# Tuning a nanobody against a DUF4258 protein

The starting design is a nanobody that sits across a helix of its target, a DUF4258 domain-containing protein from Ignavibacteriota.

Target: MKSITLIKYTRHSKRRLKLYNISESEVELIIKFGTKVEVEGNKYESIYHFDDKILPLKVVYKVIGNDYIILTSYPLKRGIEK

Starting nanobody: EVQLQASGGGLVQAGGSLRLSCAASGSNFRIVAMAWYRQSPGKERELVAKSSLLSITYADSVKGRFTISNDAAKNTVDLQMNSLKPEDTAVYYCNADWIRAGVPRSRLHEVWGQGTQVTVSS

Here is the predicted structure of the unmutated complex.
Amino acid sequence: MKSITLIKYTRHSKRRLKLYNISESEVELIIKFGTKVEVEGNKYESIYHFDDKILPLKVVYKVIGNDYIILTSYPLKRGIEK
Amino acid sequence: EVQLQASGGGLVQAGGSLRLSCAASGSNFRIVAMAWYRQSPGKERELVAKSSLLSITYADSVKGRFTISNDAAKNTVDLQMNSLKPEDTAVYYCNADWIRAGVPRSRLHEVWGQGTQVTVSS
Repeated sequence: MKSITLIKYTRHSKRRLKLYNISESEVELIIKFGTKVEVEGNKYESIYHFDDKILPLKVVYKVIGNDYIILTSYPLKRGIEK
Repeated sequence: EVQLQASGGGLVQAGGSLRLSCAASGSNFRIVAMAWYRQSPGKERELVAKSSLLSITYADSVKGRFTISNDAAKNTVDLQMNSLKPEDTAVYYCNADWIRAGVPRSRLHEVWGQGTQVTVSS
């Protein structure tokens, strides 16, 4: 029996995606191909710089079992990596 | 530079089944997501099913009846539609999000296929 991975977006992350015009496909690409850092045991940050954007984008998320919980996403400020 | 070719539409009686297929072709690309949308006359286009890098999503109205599957090696996505109802009558469109292969940074690109008519008679 195959497990289906679920991706859940918190209310805060939905607002951030809308505010910064970040698509769900961009979020997934950042998670899959971005530079990843574990912040806590199940919390991660991933950063990817799309070539059509001025600033790199960060996604902050948790992994619980096979599921992803997207906590927030935003463009990094120039000269600041957080 | 990416094109989508959809096939498999047609006329079927209620309760029947159809399988739609969509193939992506082109050079130097990698598929990030493939999806099926549909549009009935006078209505807005709606998502039916999407297979992305990390998840699969279905519209509530098709859950349990439709199954999306992909073959990454062939860059194809299929939509198996079972227990069809007249309400499923629509033009079905394949959609893909893709990136350029072989570059360290690539923006996300989107492409649409031509529609294929599905008609479910009562």

Numbering runs sequentially along each chain, with no antibody scheme. In the binder's CDR2 loop, S52 and the backbones of L53 and L54 hydrogen-bond to E28 on the target helix. From CDR3, D97 hydrogen-bonds to the target's S25, while R105 and R107 reach the target loop spanning H49 to D52. In CDR1, R30 rests against the target's F33.

All structures and binding effects here are computed, not measured. Every mutation is in the binder, and each design is built on and compared with the best so far, called the reference.

## 1. What does R107→K do in CDR3?

Prediction: R107→K leaves binding about the same. Lysine still lies against the target's D52, although the backbone hydrogen bond to D51 disappears. Both side chains are long and positive, which may make them interchangeable beside this acidic loop. The starting design remains the reference.

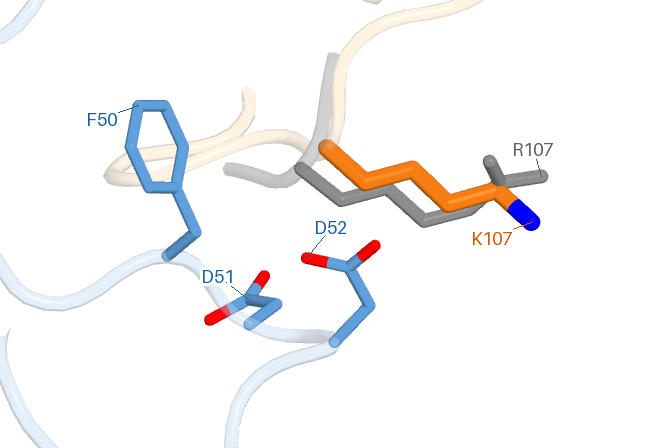
R107→K near target F50, D51 and D52, with the old side chain gray, the new one orange and target residues blue. Dashes in these pictures mark polar contacts in a single prediction; the text counts only contacts that most of the models share.

## 2. What happens with R30→T + D97→F?

Prediction: R30→T + D97→F binds more tightly. Both positions actually lose contact: T30 only grazes the target's F33, and F97 gives up the hydrogen bond to S25.

Elsewhere, binder I99 reaches F33, and R105 and S106 gain hydrogen bonds to the target loop's backbone, while L53 leaves L29 and R107 loses its backbone bond to D51. CDR3 may be settling differently, but neither mutation can be credited alone. Both carry into the new reference.

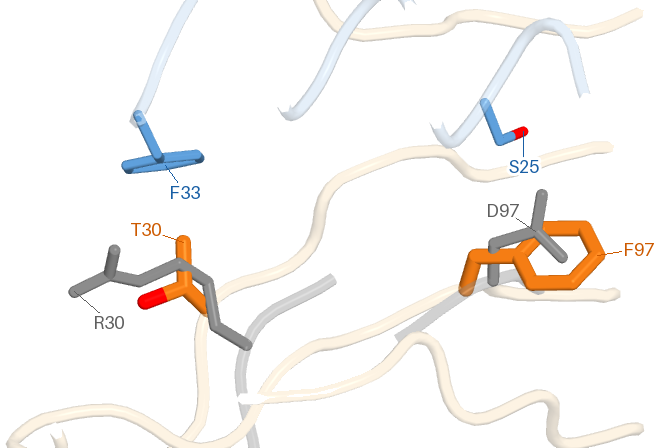
D97→F and R30→T with target S25 and F33.

## 3. What about T30→I in CDR1?

Prediction: binding is essentially unchanged by T30→I. Isoleucine is more hydrophobic than threonine, yet it too merely brushes the target's F33, probably too lightly for the difference to matter. Binder L54 also loses contact with target I7. T30 stays.

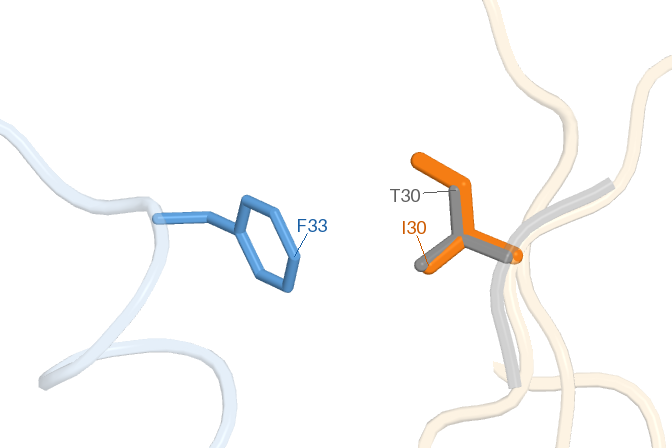
T30→I beside target F33.

## 4. How does V32→A + R107→N fare?

Prediction: V32→A + R107→N binds much more weakly. In the reference, binder V32 lightly touches target L29 and F33, and R107 lies against D51 and D52, forming a salt bridge with D51. The variant cannot be placed reliably, so its contacts are unknown. The lost charge, the smaller side chain at 32 or both could be responsible. Neither mutation is kept.

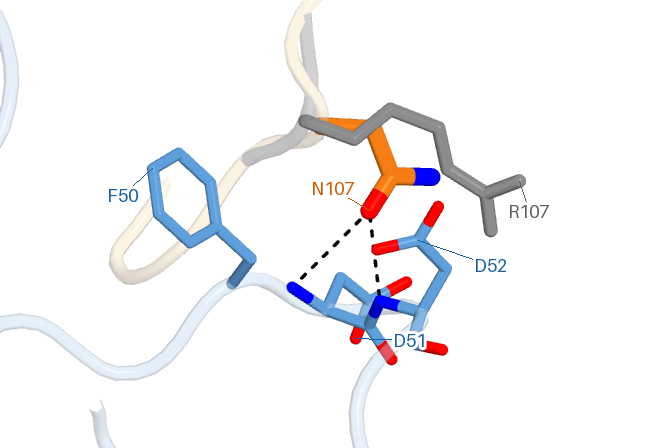
R107→N near target F50, D51 and D52.

## 5. What does L54→S do in CDR2?

Prediction: L54→S greatly weakens binding, and the model finds no convincing pose. Leucine nestles among the target's I7, E28, I31, K32 and Y68, where helix meets strands. A small, polar serine would probably leave this largely hydrophobic patch uncovered. L54 stays.

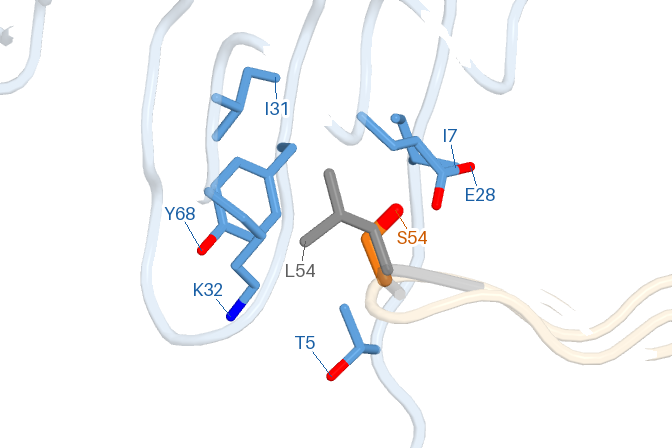
L54→S laid onto the earlier design's pose, with target T5, I7, E28, I31, K32 and Y68.

## 6. What comes of S55→A + R105→Q?

Prediction: S55→A + R105→Q binds worse. Alanine touches the target's I7 just as serine does. Glutamine stays against H49 and makes a backbone bond with D51, but lacks arginine's hydrogen bonds to H49 and F50.

Binder I99 also leaves L29 and F33, and S106 loses a backbone bond to D51 as R107 gains one. The contacts point toward position 105, though the pairing prevents a firm assignment. The reference stands.

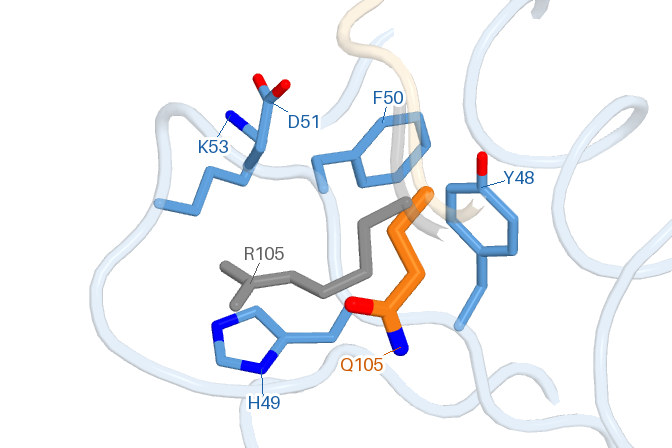
R105→Q with target Y48, H49, F50, D51 and K53.

## 7. What does S106→M change in CDR3?

Prediction: S106→M strengthens binding. Serine makes backbone hydrogen bonds with the target's Y48 and D51. Methionine keeps those and adds packing against L29, F33, Y48 and F50. Its flexible, nonpolar side chain plausibly fills the hydrophobic space between the helix and the loop.

Around it, binder R105 gains a salt bridge with D51, F97 meets S25, and L53 shifts its packing from E28 and K32 to L29, which I99 leaves. M106 joins the reference.

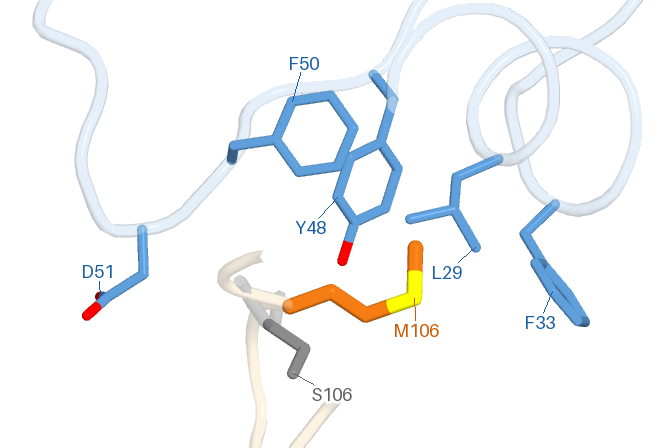
S106→M among target L29, F33, Y48, F50 and D51.

## 8. What is the effect of S52→F?

Prediction: with S52→F, the nanobody binds far more weakly. Phenylalanine presses against the target's S25 and E28 but cannot supply serine's hydrogen bond to E28. Binder S55 picks up a bond to E28, apparently without compensating. A bulky ring seems a poor match for this polar spot, and S52 is retained.

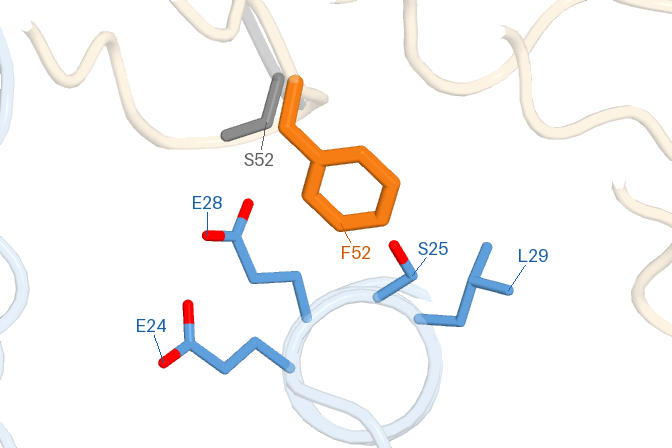
S52→F beside target E24, S25, E28 and L29.

## 9. How does R107→K behave alongside M106?

Prediction: R107→K again makes little difference to binding. Arginine and lysine both rest against the target's D52, consistent with this position accepting either positive side chain. The reference keeps R107.

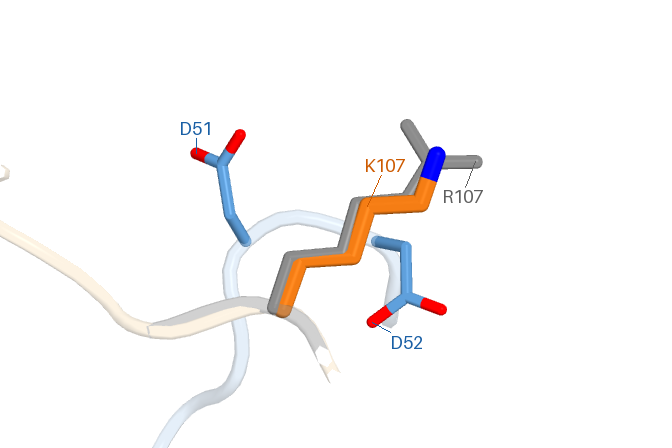
R107→K with target D51 and D52.

## 10. And R105→K?

Prediction: R105→K binds about as well as the reference. Lysine preserves the packing against target H49 and D51, though not the hydrogen bond to H49 or the salt bridge with D51. A long, positive side chain may matter more here than those exact bonds. R105 stays.

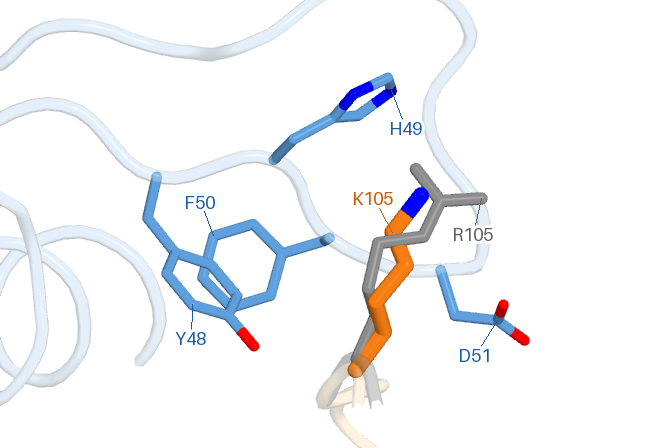
R105→K near target Y48, H49, F50 and D51.

## 11. What does I56→L do in CDR2?

Prediction: I56→L has no clear effect on binding. Isoleucine skims the target's T5, whereas leucine leans on I4. Trading similar hydrophobic side chains at the interface's edge seems to matter little, and I56 remains.

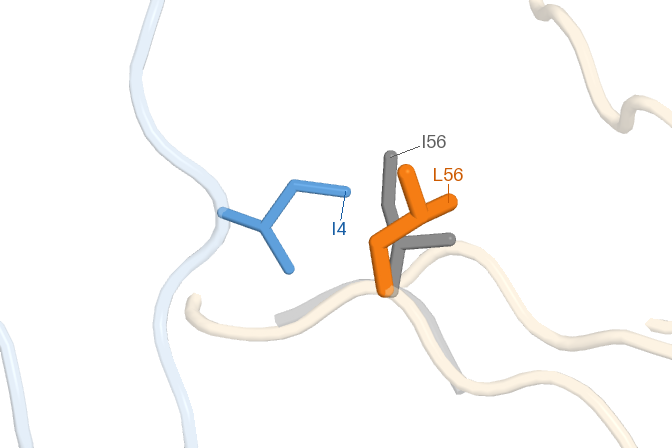
I56→L beside target I4.

## 12. What happens with S55→P?

Prediction: binding becomes much weaker with S55→P. Serine only lightly touches target T5, I7 and E28. Proline packs against I7 and E28, and binder L53 gains contact with target K32, so the contacts do not explain the drop. Proline's rigid backbone and missing amide hydrogen may disturb the CDR2 turn around E28. S55 is kept.

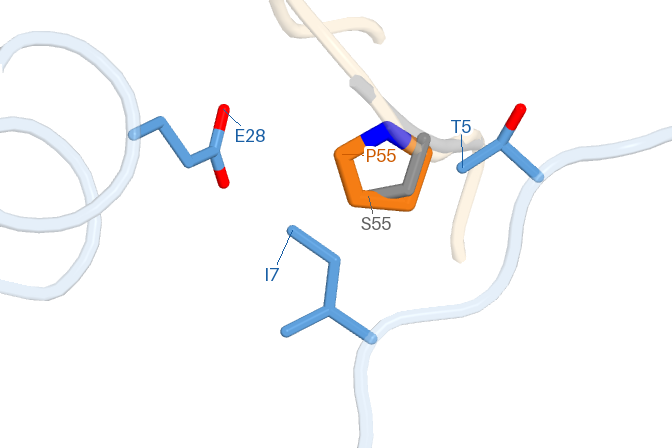
S55→P with target T5, I7 and E28.

## 13. What about R105→E?

Prediction: R105→E binds far worse, with no dependable pose. Arginine hydrogen-bonds to the target's H49 and pairs with D51. Glutamate reverses the charge and would likely be repelled by D51 and neighboring D52. The mutation is discarded.

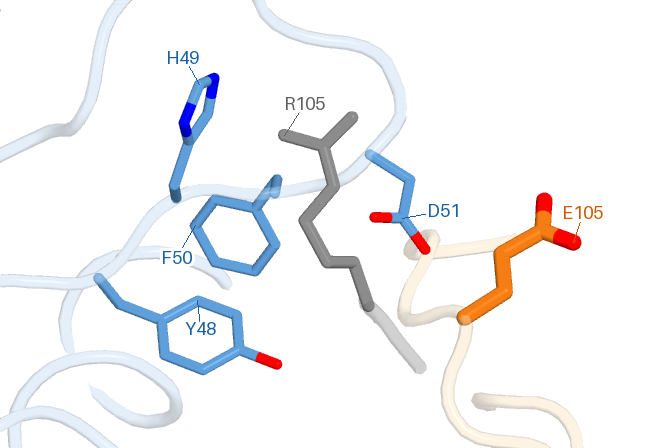
R105→E near target Y48, H49, F50 and D51.

## 14. How does R105→T compare?

Prediction: R105→T sharply weakens binding. Threonine still touches the target's D51, but the salt bridge and all contact with H49 are gone. Since lysine is tolerated without the salt bridge, the likely problem is that threonine lacks both reach and positive charge. The reference is unchanged.

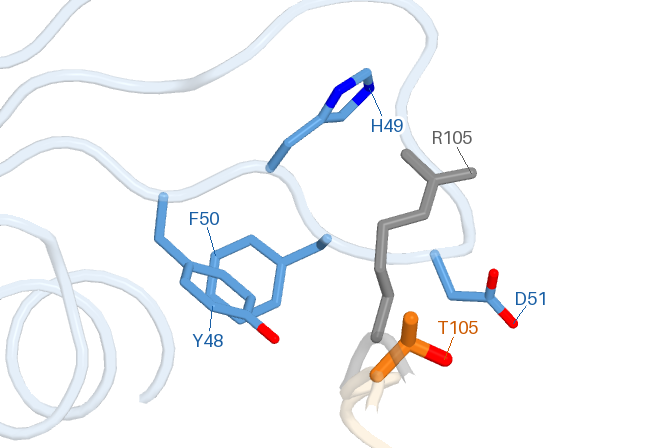
R105→T near target Y48, H49, F50 and D51.

## 15. What comes of R105→Y + L108→F?

Prediction: R105→Y + L108→F binds much more weakly, and its position on the target is uncertain. Tyrosine removes the positive charge facing target D51, while phenylalanine adds bulk where leucine lies against S25 and E26. Losing the charge fits the other results at 105, but the effect of F108 cannot be separated. Both are dropped.

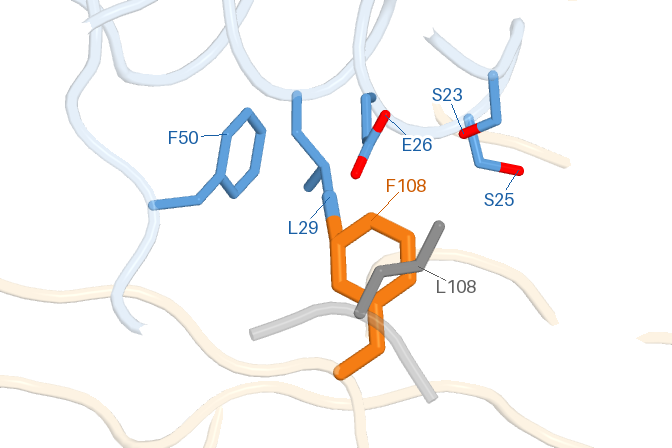
L108→F with target S23, S25, E26, L29 and F50.

## 16. What does L54→I + F97→L do?

Prediction: L54→I + F97→L weakens binding. I54 still touches target E28 and I31 and gains T5 and Y68, but loses I7 and the backbone bond to E28. L97 hardly reaches S25, although binder K50 gains a hydrogen bond there.

Binder L53 also loses its backbone bond to E28 and its contact with L29, and L108 leaves E26. Isoleucine's branching near the backbone may unsettle CDR2, but either mutation could contribute. Neither carries forward.

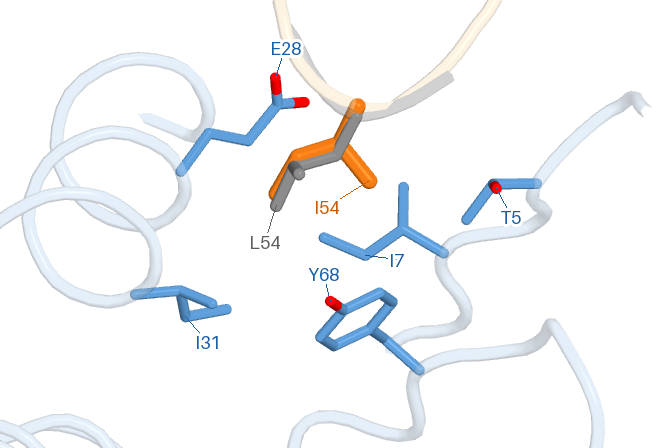
L54→I among target T5, I7, E28, I31 and Y68.

## 17. What does R107→N do on its own?

Prediction: R107→N binds worse. Asparagine touches the target's D52 as arginine does, so the contacts offer no explanation. Given that lysine is tolerated twice, losing positive charge near the acidic loop is a reasonable guess. This mutation may also account for part of the drop in design 4. R107 stays.

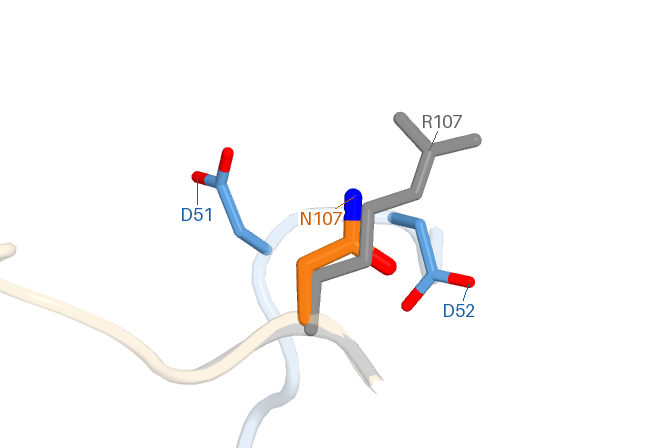
R107→N with target D51 and D52.

## 18. What happens with F97→D?

Prediction: F97→D binds more tightly. Phenylalanine simply rests on the target's S25, whereas aspartate, the starting residue, both touches it and hydrogen-bonds to it. A polar partner appears to suit this serine better. That hints that R30→T drives the gain in design 2, although it is never tested alone. D97 enters the reference.

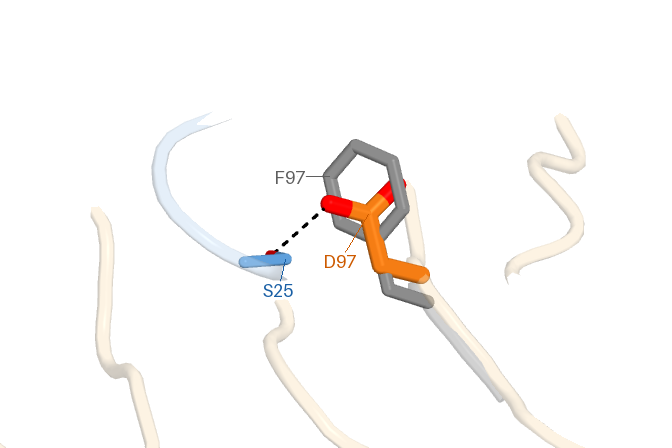
F97→D beside target S25.

## What the target wants from a binder

Design 18 is the best overall and is predicted to bind much more tightly than the start, with a confidently modelled interface. Its net changes are R30→T + S106→M.

Final nanobody: EVQLQASGGGLVQAGGSLRLSCAASGSNFTIVAMAWYRQSPGKERELVAKSSLLSITYADSVKGRFTISNDAAKNTVDLQMNSLKPEDTAVYYCNADWIRAGVPRMRLHEVWGQGTQVTVSS

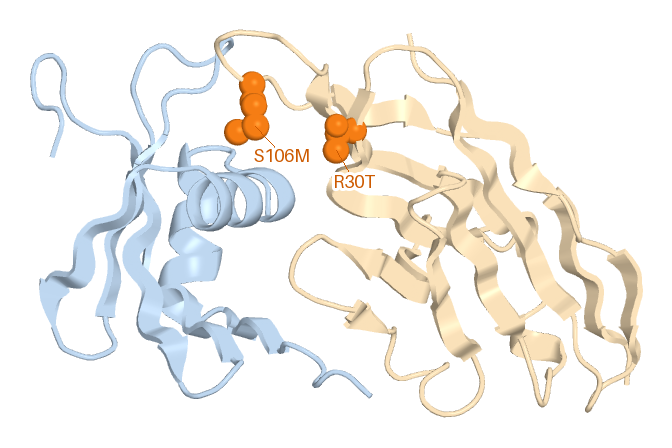
The final complex, with the target pale blue, the binder pale orange and side chains that differ from the start as orange spheres.

The predictions favor hydrophobic side chains on both flanks of the target helix: binder L54 against I7 and I31, and M106 against L29, F33, Y48 and F50. Along the helix itself, they favor small hydrogen-bonding partners, with binder S52 and the CDR2 backbone meeting E28, and D97 meeting S25.

Facing the target's acidic D51 and D52, binder positions 105 and 107 do best with long, positive side chains, and either accepts lysine in place of arginine. Positions 30 and 56 tolerate the modest swaps tried.

The predictions argue against a bulky ring at binder position 52, a small polar residue at 54, proline at 55, a short or acidic side chain at 105, and removing the charge at 107.